Editing a minibinder against a Peptoniphilus DUF1492 protein

Target, a DUF1492 domain-containing protein from Peptoniphilus, possibly just one domain of it: MTKKEFREIIYLDHLINSKLRLLDNLKSSRLQVKGMQLKSDVVQVSKQGNKQEDLIIRILDLEKEITKDIDKLIREKKKAKTIIDKLDGPYKVIMSMRYLECMKWEEIAYRLDYSIQAVYKIHGQALKRVE

Starting minibinder, 88 residues: SPSNLSPEELYRLIEEIASSLSSDSTEEEVREYMSALSKYGYEVLQVLRLEVEGETYFFVWLKSERGYPMAILGAEDGRIRDVWLRVQ

Computed backbone of the complex, before any changes:
Amino acid sequence: MTKKEFREIIYLDHLINSKLRLLDNLKSSRLQVKGMQLKSDVVQVSKQGNKQEDLIIRILDLEKEITKDIDKLIREKKKAKTIIDKLDGPYKVIMSMRYLECMKWEEIAYRLDYSIQAVYKIHGQALKRVE
Amino acid sequence: SPSNLSPEELYRLIEEIASSLSSDSTEEEVREYMSALSKYGYEVLQVLRLEVEGETYFFVWLKSERGYPMAILGAEDGRIRDVWLRVQ
Repeated sequence: MTKKEFREIIYLDHLINSKLRLLDNLKSSRLQVKGMQLKSDVVQVSKQGNKQEDLIIRILDLEKEITKDIDKLIREKKKAKTIIDKLDGPYKVIMSMRYLECMKWEEIAYRLDYSIQAVYKIHGQALKRVE
Repeated sequence: SPSNLSPEELYRLIEEIASSLSSDSTEEEVREYMSALSKYGYEVLQVLRLEVEGETYFFVWLKSERGYPMAILGAEDGRIRDVWLRVQ
């Protein structure tokens, strides 16, 4: 795997999390719009129906996107695991925390009781071993 | 119970729950078992069953006060062997 492919794991993790938060918000908004617009006058019934249909379409499209992104994330993590499992010592630990658990650099440093600069250095050395 | 578990505690609990699941588990069964996490402030938002390169995976999306943890459970030989947990 290249450095770019390892970074794709982090990108996909952040993207999925952002889309999941949006999905949660859209589902909450749909329930609010449905309740409010069912109380509106008759003149707005067709617009209410279109808004609800638009939200349903957005939710379905977003769910499809998230599923595709999760499939891709799993594929990339499988490749990464195979490579990381061949590493030893701090290289294996840091690469696992970073790319299999998608842990932030500061958290990795905290858990290992390393400086953040030491984590970056060990990570750079690990990448040379697997590229 | 009080608010969220530590990352290590959450990982162990998910791993323990996953020991009762298999590659034959449905999304509804996984959701039902993971609902035990609600005692610790985790709501199960979504469970997806995926087949990736001939292996079964479950994606479990959680919500807590602190974020949206995500777990990926991978099956090997019909049993869950991989647990990848992102705590946030």

The site was mostly helical. The target offered a hydrophobic patch of Ile16, Leu20, Ile70 and Ile74, bordered by acidic Asp13 and Asp24 and basic Arg75, Lys77, Lys78 and Lys81. The binder faced it mainly with four strands. Every structure and every shift in binding described here was computed, and none was checked by experiment. Each candidate was built on and compared with the baseline, the best design up to that point.

The first candidate had leucine in place of Tyr57, which lay against the target's Ile74 and Lys78, and glutamine in place of Arg86, which touched the target's Asn17 and formed a salt bridge with its Asp13. Computed binding went down sharply, and no reliable pose emerged. Giving up an aromatic ring and a charge pair together may have cost too much.

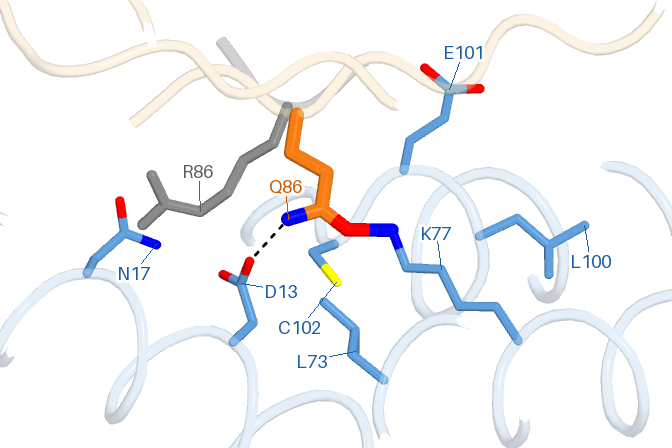
Glutamine in place of binder Arg86 near target Asp13, Asn17 and Lys77, with the old side chain gray, the new one orange and target residues blue. Here and below, any dashes link polar atoms that lie close in one sampled model; only those that persist from model to model count as bonds in the text.

Next came tyrosine in place of Phe59, which rested on the target's Leu20 and Ile70, with isoleucine in place of Arg86, the partner of target Asp13. The calculation strongly disfavored the pair and could not place the binder with confidence. A hydroxyl may sit poorly in the hydrophobic patch, and isoleucine cannot pair with an acid.

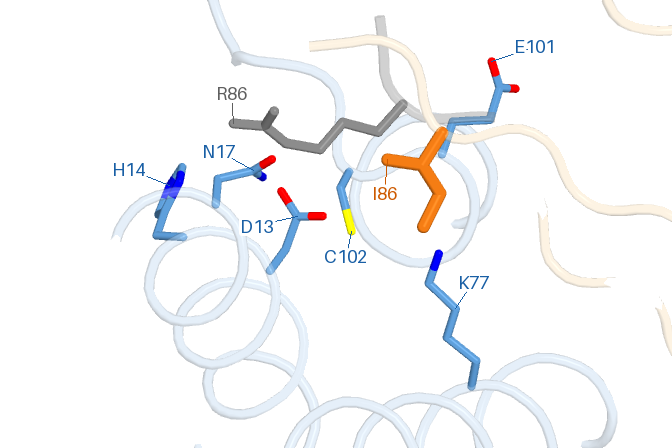
Isoleucine in place of binder Arg86, with target Asp13, His14 and Asn17.

The third candidate put lysine in place of Leu45, which only grazed the target's Asp24, and phenylalanine in place of Trp61, which leaned on its Leu20. Computed binding went up, and both edits entered the baseline. Lys45 formed a salt bridge with Asp24, while Phe61 kept the Leu20 contact. The binder's Met70 also reached target Asp13 and Asn17, and its Tyr68 traded a hydrogen bond to Asp24 for a backbone one to Asn17. The new charge pair, a closer fit around the smaller ring, or both could have helped.

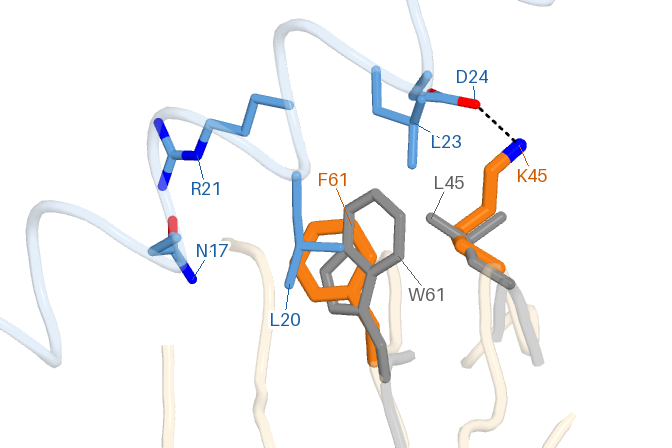
Phenylalanine in place of binder Trp61 and lysine in place of Leu45, with target Leu20, Arg21 and Asp24.

Leucine in place of Phe59, now touching the target's Ile16, Leu20 and Ile70, was combined with glutamine in place of Asp82, at the fringe of target Lys81. Computed binding fell steeply, leaving no trustworthy pose. Leucine may have been too small to span the patch, though removing an acid near a lysine could also have mattered.

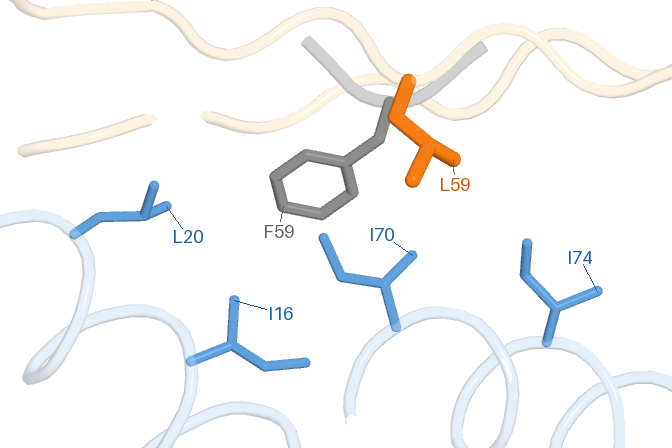
Leucine in place of binder Phe59, with target Ile16, Leu20, Ile70 and Ile74.

Another candidate had tyrosine in place of Pro7, a helix residue against the target's Arg111, and glutamine in place of Glu53, a loop residue bridging to its Arg75 and Lys78. The calculation had no real preference, so the baseline stayed. Tyr7 touched target Met103 and Arg111 and hydrogen-bonded to Glu101, while Gln53 hydrogen-bonded to Lys78. The added contacts may have offset the lost salt bridges.

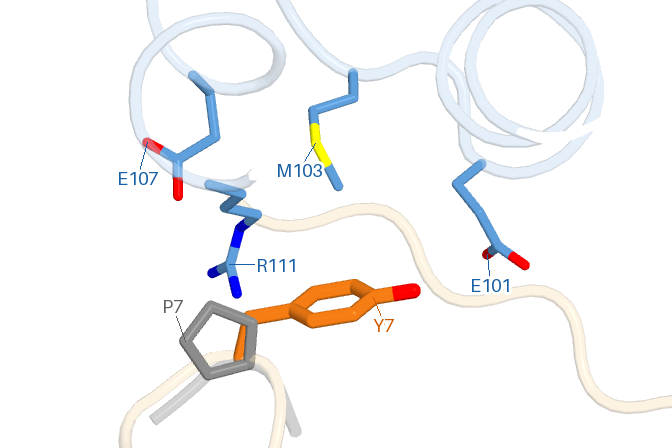
Tyrosine in place of binder Pro7, with target Glu101, Met103 and Arg111.

Then came arginine in place of Phe61, which sat on the target's Leu20, and glutamine in place of Tyr68, which contacted its Asn17 and Arg21. Computed binding held about level, and neither edit was kept. Arg61 still lay on Leu20 and bridged to target Asp24, but the binder's Lys45 lost its own bridge there, and Gln68 hardly reached the target. One charge pair seemed simply to replace another.

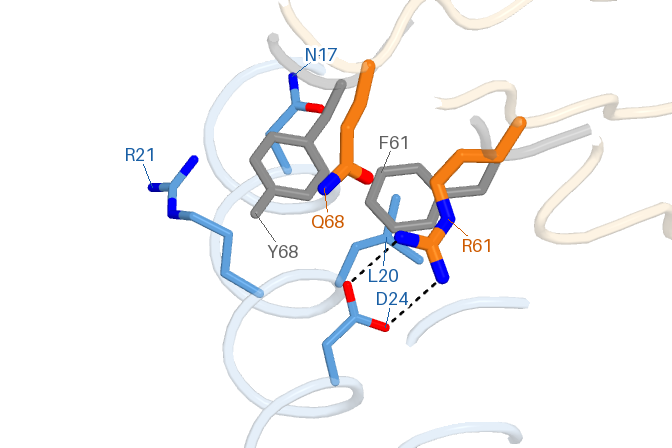
Arginine in place of binder Phe61 and glutamine in place of Tyr68, with target Asn17, Leu20, Arg21 and Asp24.

The seventh candidate used aspartate in place of Tyr57, which covered the target's Ile74 and Lys78, and tryptophan in place of Phe59, over its Ile16, Leu20 and Ile70. It was heavily disfavored by the calculation, with no dependable pose. Aspartate probably left Ile74 poorly covered, and tryptophan may have crowded the patch.

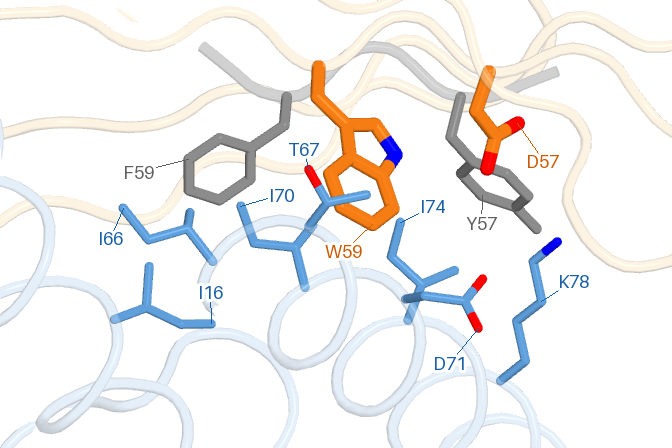
Tryptophan in place of binder Phe59 and aspartate in place of Tyr57, with target Ile16, Ile70, Ile74 and Lys78.

Leucine in place of Glu8, which brushed the target's Arg111, came with histidine in place of Phe61, on its Leu20. Computed binding went far down. Leu8 made no lasting contact. His61 still touched Leu20, but the binder's Tyr68 lost its bond to target Asn17, and its Met70 left target Asp13 and Ile16. Histidine may have supported these neighbors less well, although polarity alone was a poor explanation, since arginine had been tolerated.

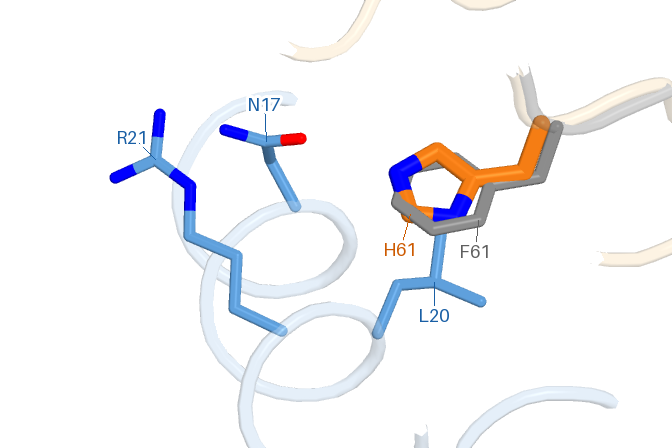
Histidine in place of binder Phe61, with target Asn17, Leu20 and Arg21.

The ninth candidate carried phenylalanine in place of Leu50, a strand residue on the target's Ile70 and Asp71, and glutamate in place of Asp82, which scarcely met its Lys81. The calculation favored this pair, and it became the baseline. Phe50 kept both contacts and added target Thr67 and Ile74, while Glu82 formed a salt bridge with Lys81. Each larger side chain appeared to close a gap, though their contributions could not be separated.

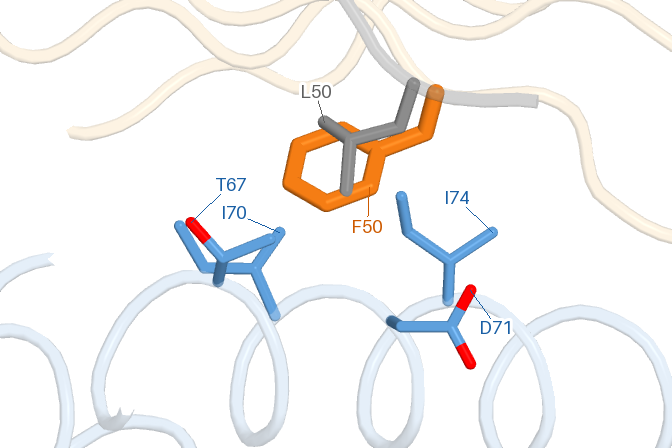
Phenylalanine in place of binder Leu50, with target Thr67, Ile70, Asp71 and Ile74.

Aspartate in place of Glu55, which bridged to the target's Lys78, was tried with asparagine in place of Gln88, which skimmed its Asn17 and Arg21. Computed binding hardly moved, and the baseline stood. Asp55 kept the bridge and Asn88 remained marginal, so side-chain length seemed to matter little at either position.

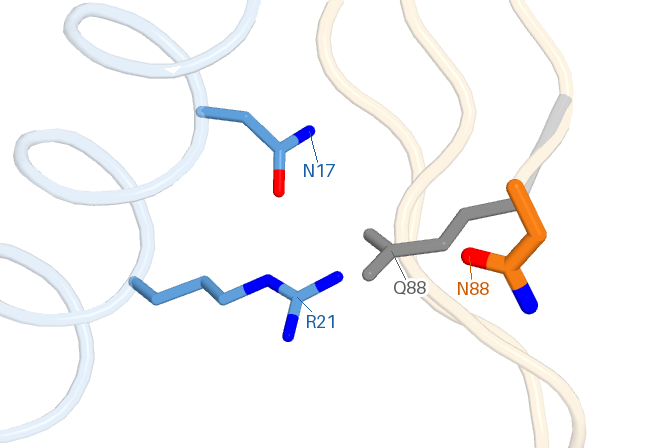
Asparagine in place of binder Gln88, with target Asn17 and Arg21.

The following candidate had tyrosine in place of Lys45, the partner of target Asp24, and aspartate in place of Glu53, a partner of target Lys78. Computed binding dropped a long way, and the pose became uncertain. Tyrosine removed the charge facing Asp24, and the shorter acid may have fallen short of Lys78.

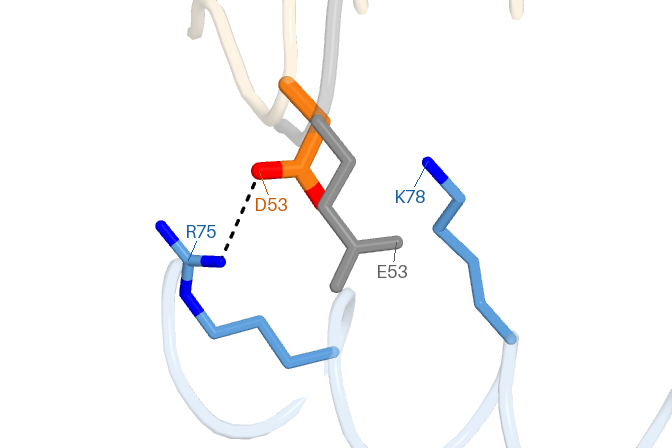
Aspartate in place of binder Glu53, with target Arg75 and Lys78.

Aspartate in place of Glu8, which by now had no stable contact, accompanied aspartate in place of Glu55, opposite the target's Lys78. The calculation neither favored nor disfavored them, and they were set aside. Asp8 bridged to target Arg111 and Asp55 held Lys78, but the binder's Tyr57 slipped off that lysine. The extra peripheral bridge may have been too exposed to add much.

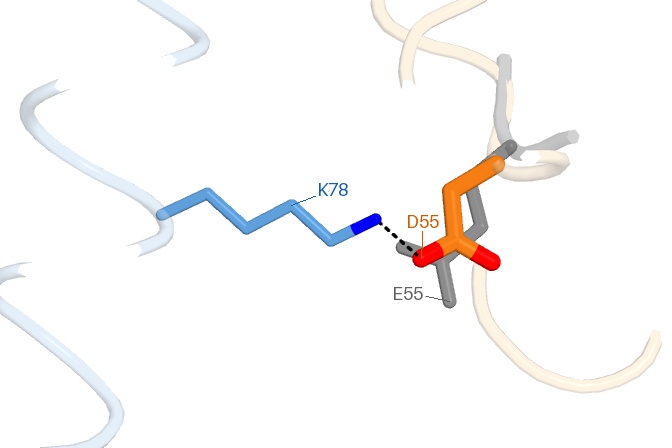
Aspartate in place of binder Glu55, with target Lys78.

The thirteenth candidate put tyrosine in place of Glu51, at the edge of the target's Asp71, and tryptophan in place of Phe59, on its Ile16, Leu20 and Ile70. Down went computed binding, by a wide margin. Tyr51 stayed marginal, and Trp59 added target Leu73. However, the binder's Phe50, Glu53 and Tyr68 lost contacts with target Asp71, Lys78 and Asn17, respectively. The bulkier ring may have pushed its neighbors out of position.

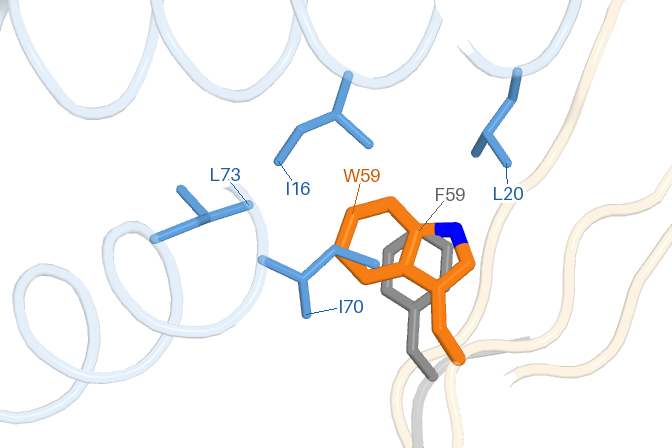
Tryptophan in place of binder Phe59, with target Ile16, Leu20, Ile70 and Leu73.

Isoleucine in place of Val52, which nestled against the target's Ile74 and Arg75, was paired with glutamate in place of Tyr68, beside its Asn17 and Arg21. The calculation strongly disfavored them and gave no convincing pose. Glutamine had been tolerated at position 68, so a negative charge near target Asp24, or crowding at position 52, seemed likelier causes than the missing ring alone.

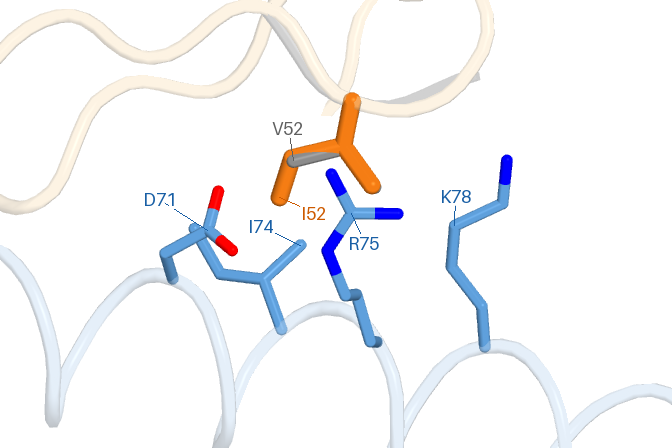
Isoleucine in place of binder Val52, overlaid on the baseline's pose, with target Ile74, Arg75 and Lys78.

Next were isoleucine in place of Phe61, on the target's Leu20, and aspartate in place of Trp84, which spread across its Lys77, Lys78, Lys81 and Leu100. Computed binding plunged, and the binder had no clear placement. Lysines have long hydrocarbon stems that a broad ring can cover, and a small acid probably could not replace that packing.

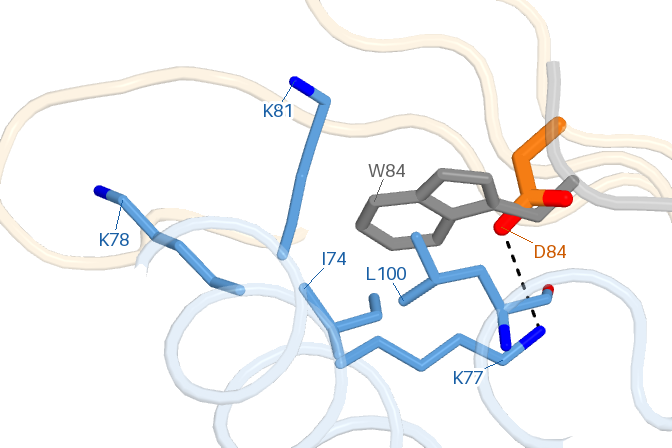
Aspartate in place of binder Trp84, with target Lys77, Lys78, Lys81 and Leu100.

Isoleucine in place of Phe61, over target Leu20, was also tried with alanine in place of Met70, which touched the target's Asp13, Ile16 and Asn17. This was heavily disfavored by the calculation. Ile61 kept Leu20, but Ala70 had no consistent contact. The binder's Phe59 lost target Ile16 and Leu20, and its Tyr68 shifted toward Leu20 and Asp24. Shrinking two neighboring side chains probably undermined the packing around the patch.

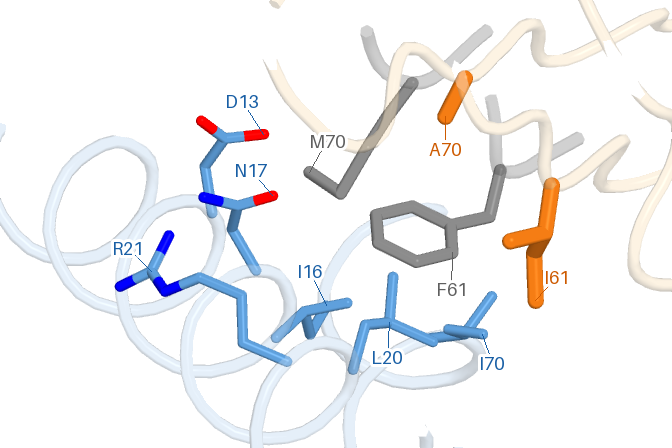
Isoleucine in place of binder Phe61 and alanine in place of Met70, with target Asp13, Ile16, Asn17 and Leu20.

The seventeenth candidate had histidine in place of Glu8, which lacked a regular partner, and leucine in place of Phe50, which covered the target's Thr67, Ile70, Asp71 and Ile74. Computed binding went down. His8 found no partner either, while Leu50 gave up Thr67 and Ile74. That pointed to the ring at position 50 as useful, though the accompanying edit left some doubt.

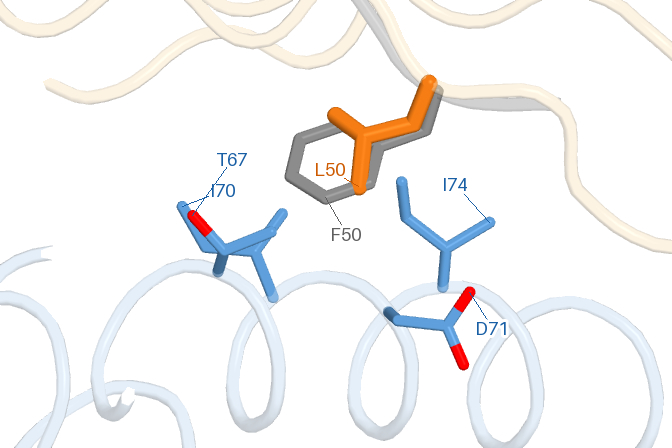
Leucine in place of binder Phe50, with target Thr67, Ile70, Asp71 and Ile74.

Tyrosine in place of Glu53, which bridged to the target's Lys78, came with isoleucine in place of Trp84, across its Lys77, Lys78, Lys81 and Leu100. The calculation disfavored this by a large margin and produced no credible pose. Isoleucine may have covered too little of the lysine stems, while tyrosine removed a charge pair.

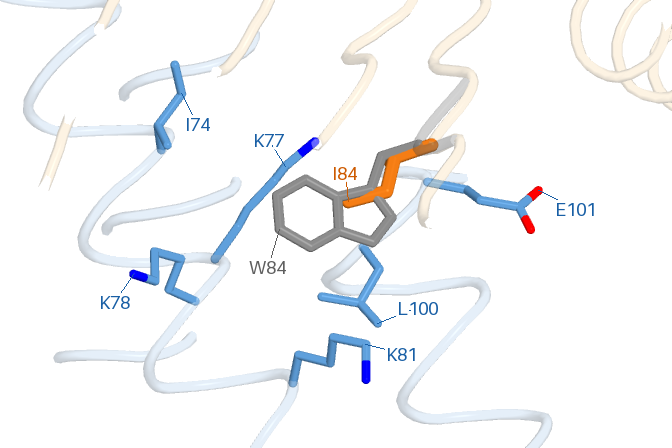
Isoleucine in place of binder Trp84, overlaid on the baseline's pose, with target Lys77, Lys78, Lys81 and Leu100.

The best design overall was the ninth candidate, carrying Lys45, Phe50, Phe61 and Glu82. The calculation favored it over the start and modelled its interface with confidence.

Final sequence: SPSNLSPEELYRLIEEIASSLSSDSTEEEVREYMSALSKYGYEVKQVLRFEVEGETYFFVFLKSERGYPMAILGAEDGRIREVWLRVQ

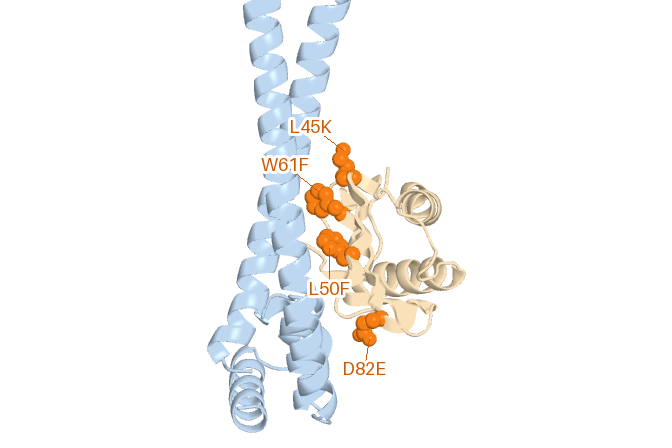
The whole final complex, with the target pale blue, the binder pale orange and side chains that differ from the start as orange spheres.

The predictions favored a closely fitted hydrophobic center. Binder Phe50, Phe59 and Phe61, supported by Val52, Tyr57, Met70 and Ile72, covered the target's Ile16, Leu20, Ile70 and Ile74, while binder Trp84 lay across the lysine stems. Around that center they favored complementary charges: binder Lys45 and Lys63 facing target Asp24, Arg86 facing Asp13, Glu53 and Glu55 facing Lys78, and Glu82 facing Lys81. Either acid served at binder position 55, and extra contacts from positions 7 and 8 brought no net predicted gain.

Every candidate that replaced binder Tyr57, Phe59, Trp84 or Arg86 was strongly disfavored, as were those with histidine or isoleucine at 61 or alanine at 70. Since edits always came in pairs, these were cautions rather than verdicts on single residues. On balance, the predictions favored filling gaps at the edge of the patch and matching its bordering charges, while avoiding shrinking, enlarging or adding a hydroxyl to the central ring at position 59.